Biochemist: The target is an alpha/beta fold hydrolase from Leuconostoc mesenteroides, possibly a single domain of it: MKMEFQGLTYEVMGEGIPIVFLHGLYLDRESTMFFFEPQVRFNGFKRIYIDLPGMGSSIATPSASANSIFDSLKNFIVSIVGQKKFILFGHSYGAYMAQALAHHFQSQVLSLFMTCPVIYADKDRRILGKHINISEEKISTDKNKEYFYDFKKMNVVLNQKSWQNYQNLIIPGLKKANKNFLSQLQDDSYSLSFENDLHHLNSKTAVCILVGRHDQVVGYEQQLKLIELSESAEGALVNKAGHNLMIDQPGLVSFYFEKMLESLTKAQLTSN

The starting binder is a nanobody, numbered sequentially rather than by an antibody scheme: EVQLVESGGGLVQAGGSLRLSCVASGIRIGGYMLAWYRQPPGNERDWVATIGRFFEYYADSVKGRFTVSRDNAKNTLYLQMNSLEPEDTATYYCWDYDNKIWGQGTLVTVSS

This is the structural model for those sequences.
């Protein structure tokens, strides 16, 4: 059901323990919802898919800053999740925000699941992977031909199915994003003022981090270091995958996500 | 209200260099997918280079010789063209994929 809170558009599926999904920069909630809903069994979990400020159908924050985006998401969680314990999913910049929210809400966050997380918003501080393409076959580009070069740079596994998934999961958000807002954000205030506090994961929150070996947007080394420094974190460096990890290796991502949900259901959850 | 205005074209000897500029108004270019195209005399427009969210992309014919970049403070897209060849002779256009707007073009002539 499509809903709105203080300019943020979101969609809710099912009932139970809340899971809040945060998509990457320039994308929208469809990049997460259309990936997870057909592949994951969500019995007992309430899925909340948000369009981040200035993306999808959500309005921009008055100030184009990481802190304003964080405050908007924080207020959303306070109002829509309330006092319930919950799970966070984030991809890329959405994972950067998920780290900040987990830091703020502490033990209220049962688990934090991240794909290709941004660690440093400043791109000059990133340690990047080497991009490659694998399994190139002849791909029909009848539609969206102008995006095909971005597809080839963003994805490692190139075939008709990955091109179709890119068109379904990525392109809709790219077309809807408020480019002026995102340009200003990246020029002026892309880093959270408390970014350095996020490089120490809360040991009470179960964390899973998946990164692509060939991710040339955020890399993998800094993310693996974060796992190494935390007793409650686990993850994988995924072969044949880059920044669009969910498109390159969809089965592995859904496997780890279901493993997380099963663990929570079995061991740590009170009823609801 | 979006406008793109190219400049920097001219006559250059083979092996030489030129830098083209595309000044934008009505958008903040840093968030947009923008491209350079060229139209050789008597031919169709050919894709040259694109600057996207994270990466630059180049046609095989110009890779290693041309560089696309942008200066967000000046709201300007650039095409640095090195090792120019007579087949690079064309009118060069900038293109905004989102607003579907062309600039008016700037002529580059490479003599042997």
């Amino acid at each position: 059901m499509k809903m709105e809170f203080q300019g943020l558009t979101y969609e809710v599926m099912g009932e139970g323990i809340p899971i809040v999904f945060l998509h990457g920069l320039y994308l929208d909630r469809e990049s997460t919802m259309f990936f997870f809903e057909p592949q994951v069994r969500f019995n007992g979990f309430k899925r909340i898919y948000i369009d981040l400020p200035g993306m999808g159908s959500s309005i921009a924050t008055p100030s184009a800053s990481a802190n304003s985006i964080f405050d908007s998401l924080k207020n959303f969680i306070v109002s829509i999740v309330g006092q319930k314990k919950f799970i966070l999913f984030g991809h890329s910049y959405g994972a950067y925000m998920a780290q900040a929210l987990a830091h703020h809400f502490q033990s209220q966050v049962l688990s934090l699941f991240m794909t290709c997380p941004v660690i440093y918003a400043d791109k000059d501080r990133r340690i990047l992977g080497k991009h490659i393409n694998i399994s190139e076959e002849k791909i029909s580009t009848d539609k969206n031909k102008e995006y095909f070069y971005d597809f080839k740079k963003m994805n490692v596994v190139l075939n008709q199915k990955s091109w179709q998934n890119y068109q379904n999961l990525i392109i809709p958000g790219l077309k809807k994003a408020n480019k002026n807002f995102l340009s200003q954000l990246q020029d002026d205030s892309y880093s959270l003022s408390f970014e350095n506090d996020l490089h120490h994961l809360n040991s009470k929150t179960a964390v899973c981090i998946l990164v692509g070996r060939h991710d040339q947007v955020v890399g993998y080394e800094q993310q693996l270091k974060l796992i190494e420094l935390s007793e409650s974190a686990e993850g994988a460096l995924v072969n044949k995958a880059g920044h669009n990890l969910m498109i390159d290796q969809p089965g592995l991502v859904s496997f780890y996500f279901e493993k997380m949900l099963e663990s929570l259901t079995k061991a740590q959850l009170t009823s609801n | 209200e979006v406008q793109l205005v190219e400049s920097g074209g001219g006559l250059v000897q083979a092996g030489g260099s030129l830098r083209l500029s595309c000044v934008a108004s009505g958008i903040r270019i840093g968030g947009y997918m923008l491209a350079w195209y060229r139209q050789p005399p008597g031919n169709e427009r050919d894709w040259v280079a694109t600057i996207g969210r994270f990466f630059e992309y180049y046609a095989d014919s110009v890779k290693g010789r041309f560089t696309v970049s942008r200066d967000n403070a000046k709201n300007t897209l650039y095409l640095q063209m090195n090792s120019l060849e007579p087949e690079d002779t064309a009118t060069y256009y900038c293109w905004d994929y989102d607003n579907k707007i062309w600039g008016q073009g700037t002529l580059v002539t490479v003599s042997s």

How does it sit?

Structural biologist: All structures and binding outcomes here come from computation, not measurement. The nanobody lies against a mostly helical surface. Its CDR1 follows the target's helix from Lys179 to Asp187, while CDR2 meets Tyr26, Tyr149 to Met154, Leu174, Gln216 and Val217. CDR3 reaches the target's Glu146 and Lys179.

Biochemist: Consider the binder substitutions Gly30 to Arg and Gly52 to Phe together. Do they raise, lower or preserve predicted binding?

Structural biologist: They raise it. In CDR1, Gly30 offers a backbone hydrogen bond to the target's Ser183; Arg30 instead lies along Ser183 and Gln186 and forms a salt bridge with Asp187. In CDR2, Gly52 has no steady contact, whereas Phe52 reaches the target's Tyr147, Asp150 and Leu174. The binder loses its Phe55 contact with Val217 and its Asn72 hydrogen bond to Asp187. Either new side chain could explain the gain, and both enter the baseline, the best design so far.

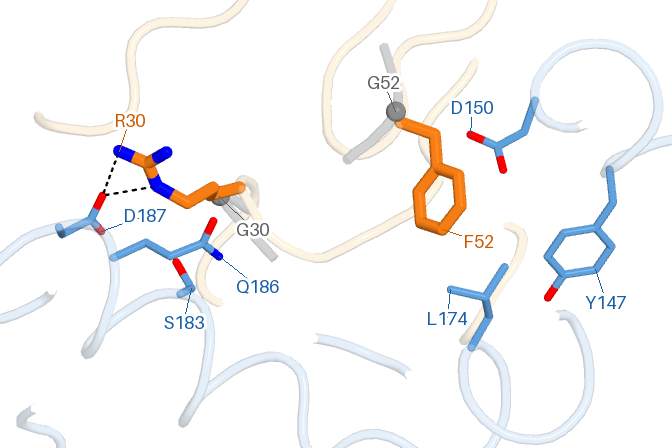
Gly30 to Arg and Gly52 to Phe near Tyr147, Asp150, Leu174, Ser183 and Asp187, with old side chains gray, new ones orange and target residues blue. The close-ups each come from a single predicted structure, whose polar contacts are dashed; a bond that most other predictions lack is treated as absent in the text.

Biochemist: Does a design with Arg28 to Gln and Met33 to Leu retain, exceed or fall short of the baseline's predicted binding?

Structural biologist: It falls far short, with no reliable placement on the target. In the baseline's CDR1, Arg28 pairs with the target's Asp187, and Met33 rests against Glu146 and Tyr147. Glutamine lacks the charge and leucine branches where methionine is flexible, so either might be responsible.

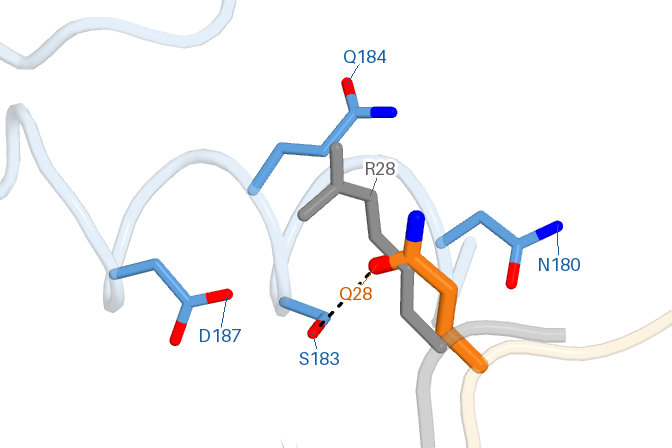
Arg28 to Gln, with target residues Asn180, Ser183, Gln184 and Asp187.

Biochemist: Is the binder improved by Arg30 to His with Met33 to Val?

Structural biologist: It appears not; predicted binding worsens sharply, and the docking is uncertain. Histidine, shorter and mostly neutral, is a poor replacement in a salt bridge with the target's Asp187, and valine may not reach Glu146 and Tyr147. Both designs that replace Met33 suffer, but neither isolates it.

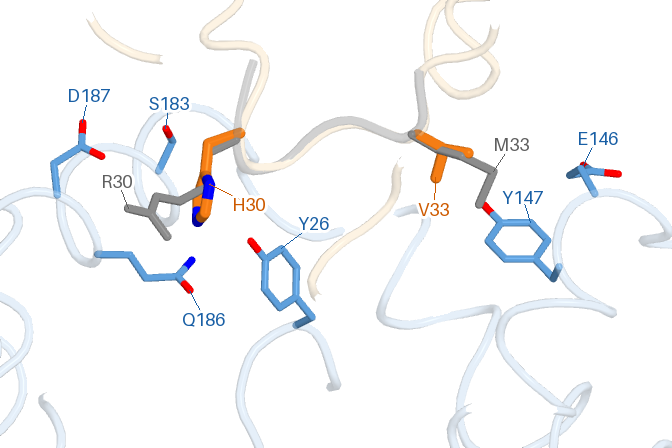
Arg30 to His and Met33 to Val, near the target's Glu146, Tyr147, Ser183 and Asp187.

Biochemist: Consider Phe55 to Tyr in CDR2. Which way does predicted binding move?

Structural biologist: Down. Phe55 sits against the target's Lys153, Met154 and Gln216. Tyrosine adds a hydrogen bond to Gln216 but loses Met154, and the binder's Tyr32 and Arg53 lose packing with Asn180 and Tyr26, respectively. The hydroxyl may shift a ring that fits better without it.

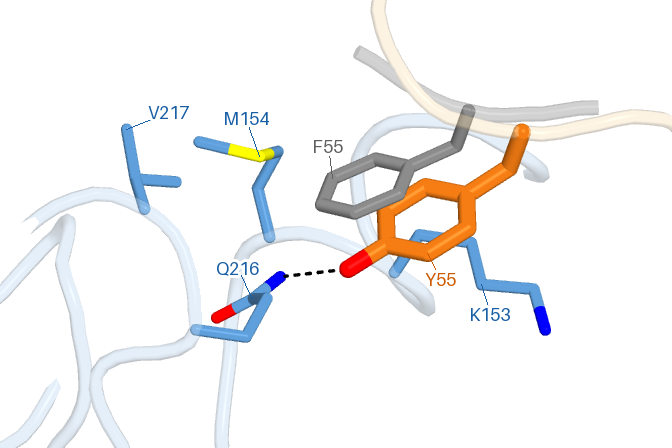
Phe55 to Tyr, with the target's Lys153, Met154, Gln216 and Val217.

Biochemist: How does Asp98 to Tyr in CDR3 compare with the baseline?

Structural biologist: Its predicted binding falls far short, and no dependable complex emerges. Asp98 forms a salt bridge with the target's Lys179. Tyrosine removes the charge and adds bulk, which suggests that a small acid suits this spot.

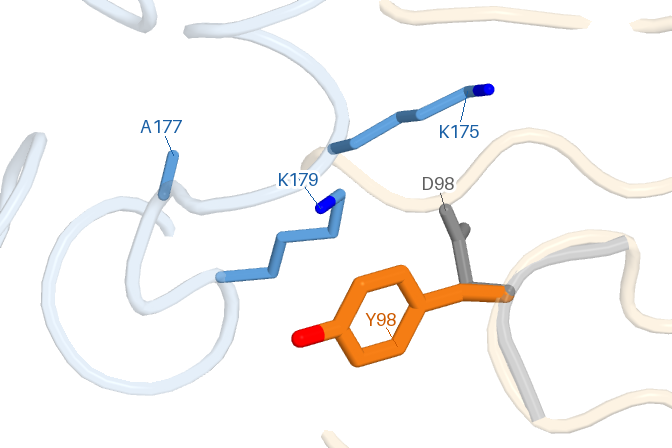
Asp98 to Tyr, overlaid on the baseline pose beside the target's Lys175, Ala177 and Lys179.

Biochemist: Is the binder improved by Tyr57 to Glu in CDR2?

Structural biologist: It appears not; predicted binding hardly changes, so Tyr57 stays. Tyrosine touches the target's Tyr149, Asp150 and Lys153 and hydrogen-bonds to Asp150, while glutamate keeps only Tyr149. The binder's Phe55 trades Met154 and Gln216 for Tyr149 and Asp150, perhaps compensating, although Arg53 also loses Tyr26.

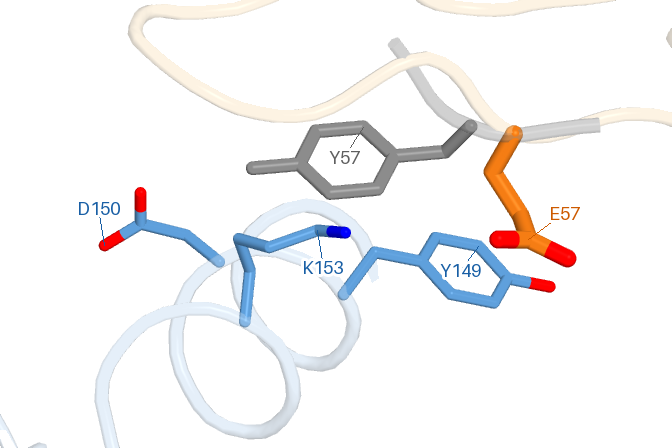
Tyr57 to Glu, with the target's Tyr149, Asp150 and Lys153.

Biochemist: Consider Phe55 to Glu. Does it raise, lower or preserve predicted binding?

Structural biologist: It lowers it greatly, leaving the binding mode unresolved. The target's Lys153 might look like a partner for an acid, but the ring covers Met154 and Gln216 as well. Together with the tyrosine result, this suggests a preference for a nonpolar side chain.

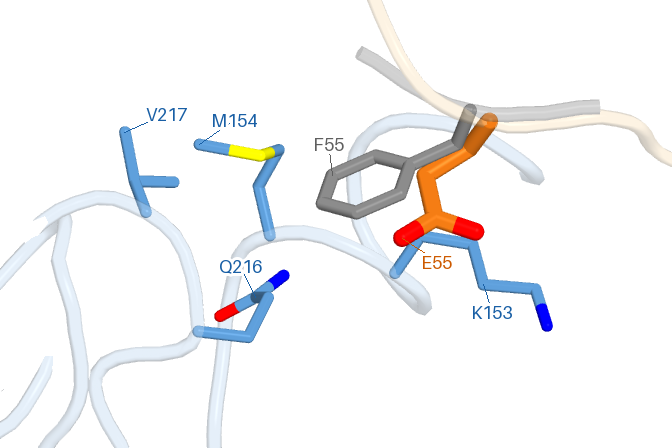
Phe55 to Glu, with the target's Lys153, Met154, Gln216 and Val217.

Biochemist: Does Tyr32 to Asp with Arg53 to Lys retain, exceed or fall short of the baseline's predicted binding?

Structural biologist: It falls far short, without a trustworthy pose. Tyr32 in CDR1 lies against the target's Lys179 and hydrogen-bonds to Asn180. Arg53 in CDR2 contacts Tyr26 and Leu174 and pairs with Asp150. Aspartate gives up the ring, and lysine keeps the charge but loses the flat guanidinium group. Their effects cannot be separated.

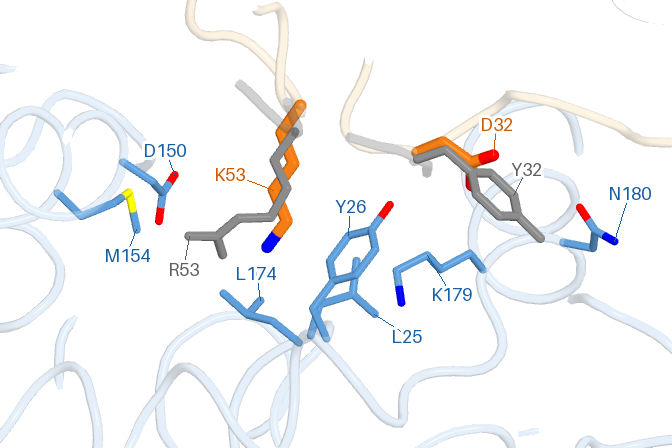
Tyr32 to Asp and Arg53 to Lys, overlaid on the baseline pose near the target's Tyr26, Asp150, Leu174, Lys179 and Asn180.

Biochemist: Is the binder improved by Gly31 to Ala in CDR1?

Structural biologist: It appears so, by a large predicted margin. Gly31 only grazes the target's Tyr26, Lys179 and Ser183. Alanine nestles against these and Leu182, with a backbone hydrogen bond to Ser183. The binder's Arg30 gains packing with Asp187, while Arg28, Phe52 and Asp98 lose a little elsewhere. The methyl group probably fills a small hollow and may steady the loop. Ala31 joins the baseline.

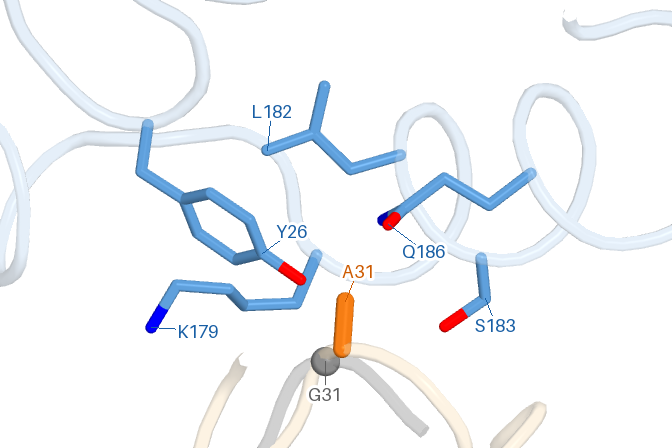
Gly31 to Ala, with the target's Tyr26, Lys179, Leu182, Ser183 and Gln186.

Biochemist: Consider Ile27 to Asp with Tyr57 to Ser. What happens to predicted binding?

Structural biologist: It drops steeply. In CDR1, position 27 only brushes the target's Asn180 with either side chain, but the binder's Tyr32 loses its hold on that residue. Ser57 keeps Tyr149 and gives up Asp150 and Lys153. Glutamate lost those same contacts at little cost, which casts suspicion on Asp27 without proving it the cause.

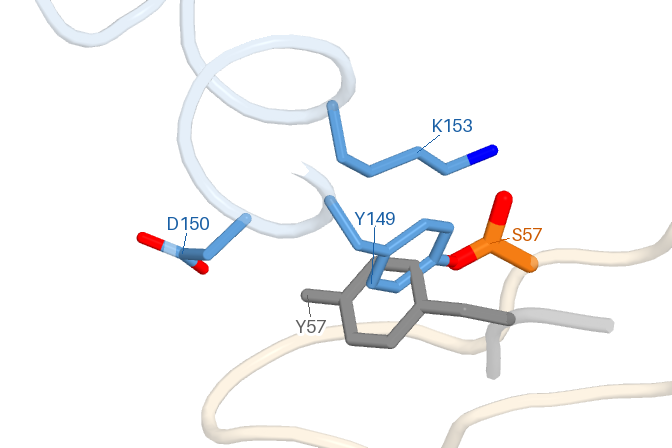
Tyr57 to Ser, with the target's Tyr149, Asp150 and Lys153.

Biochemist: Does Ile29 to Val in CDR1 retain, exceed or fall short of the baseline's predicted binding?

Structural biologist: It falls short. Both side chains make only glancing contact with the target's Ser183, so the interface offers no explanation. Isoleucine may support the loop's shape from within.

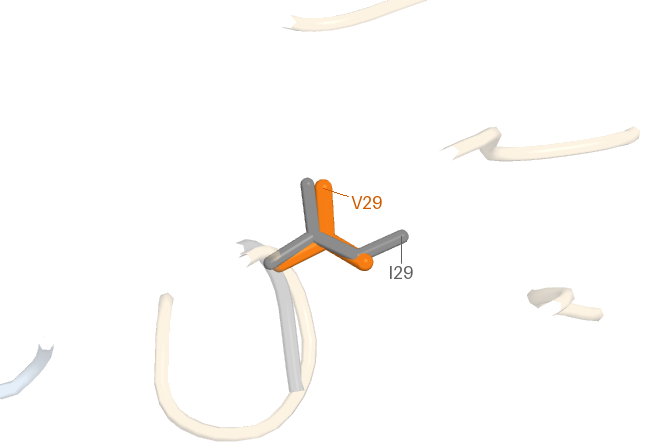
Ile29 to Val, with no target residue close enough to be drawn.

Biochemist: Is the binder improved by Ile27 to Phe?

Structural biologist: It appears not; predicted binding is about the same, and Ile27 stays. Either residue just skims the target's Asn180, and the binder's Tyr32 shifts its hydrogen bond to that residue's backbone. The position seems to tolerate a larger hydrophobic group without profiting from it.

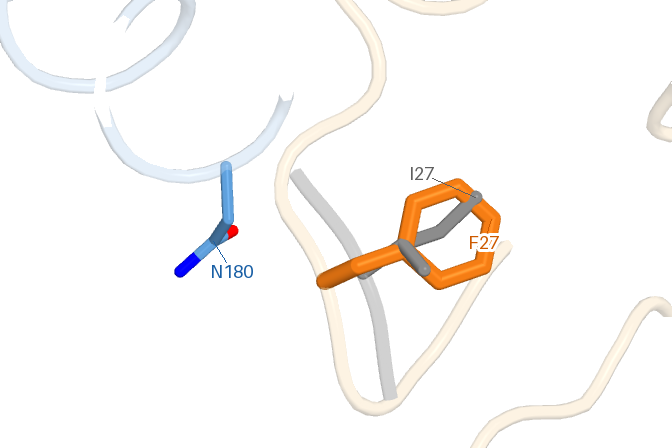
Ile27 to Phe, beside the target's Asn180.

Biochemist: Consider Ile29 to Tyr. Does it raise, lower or preserve predicted binding?

Structural biologist: It lowers it severely, and the nanobody has no convincing placement. Ile29's marginal contact with the target's Ser183 cannot account for that. Since smaller and larger replacements both fare worse, I infer that CDR1 needs a close internal fit here.

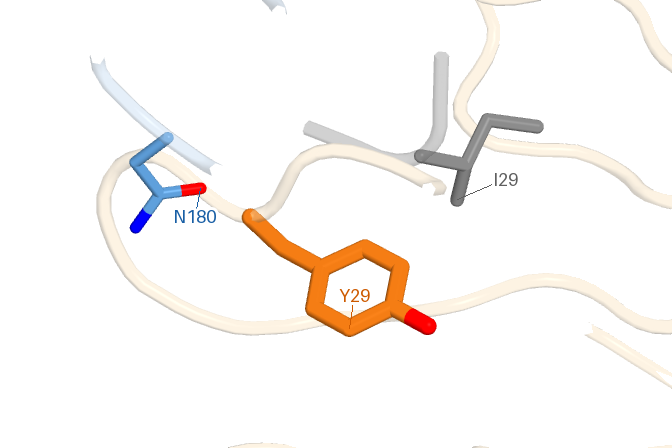
Ile29 to Tyr, overlaid on the baseline pose near the target's Asn180.

Biochemist: How does Phe52 to Val with Asp98 to Ser compare with the baseline?

Structural biologist: It falls far short in predicted binding, again with uncertain docking. Valine may be too short to reach the target's Leu174 as Phe52 does, and serine cannot form Asp98's salt bridge with Lys179. The latter fits the Tyr98 result, but both substitutions could contribute.

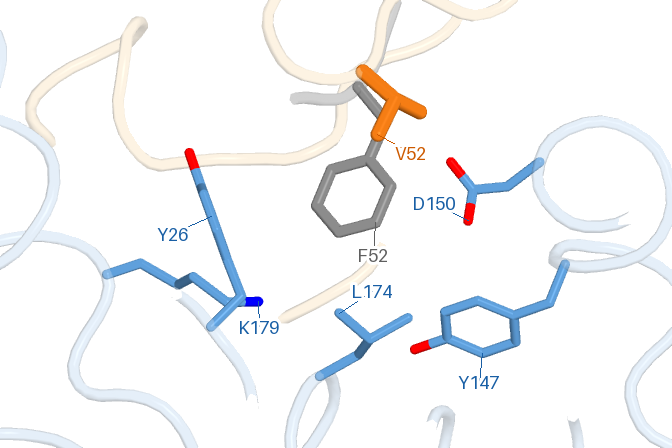
Phe52 to Val, overlaid on the baseline pose near the target's Tyr26, Tyr147, Asp150, Leu174 and Lys179.

Biochemist: Which design is best overall?

Structural biologist: The one carrying Gly30 to Arg, Gly31 to Ala and Gly52 to Phe. It has a confidently modelled interface and far better predicted binding than the start: EVQLVESGGGLVQAGGSLRLSCVASGIRIRAYMLAWYRQPPGNERDWVATIFRFFEYYADSVKGRFTVSRDNAKNTLYLQMNSLEPEDTATYYCWDYDNKIWGQGTLVTVSS

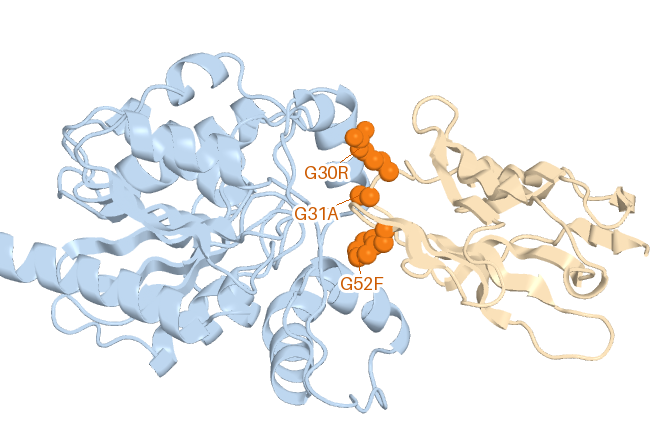
The final complex, with the target pale blue, the binder pale orange and the substituted side chains as orange spheres.

Biochemist: What does this target want from a binder?

Structural biologist: The predictions favor a CDR1 fitted closely to the target's Lys179 to Asp188 helix. The clearest gain is a small methyl group at binder position 31, against Tyr26 and Leu182. Arg28 and Arg30 meet the target's Asp187, and Arg28 also reaches Asp188, although Arg30 lies near the like-charged Lys123. Elsewhere, the binder pairs Arg53 with Asp150 and Asp98 with Lys179.

They also favor nonpolar rings in CDR2: Phe52 against the target's Leu174, and Phe54 and Phe55 against Met154 and Val217. The binder's Tyr32 and Met33 look worth keeping, though they, the arginines and Phe52 change only in paired substitutions, and Phe54 is untested.

Avoid polar replacements at binder position 55, removing the acid at 98, or resizing Ile29 just because it makes little contact. Phe27 and Glu57 are each tolerated without predicted gain, but Asp27 combined with Ser57 is strongly disfavored.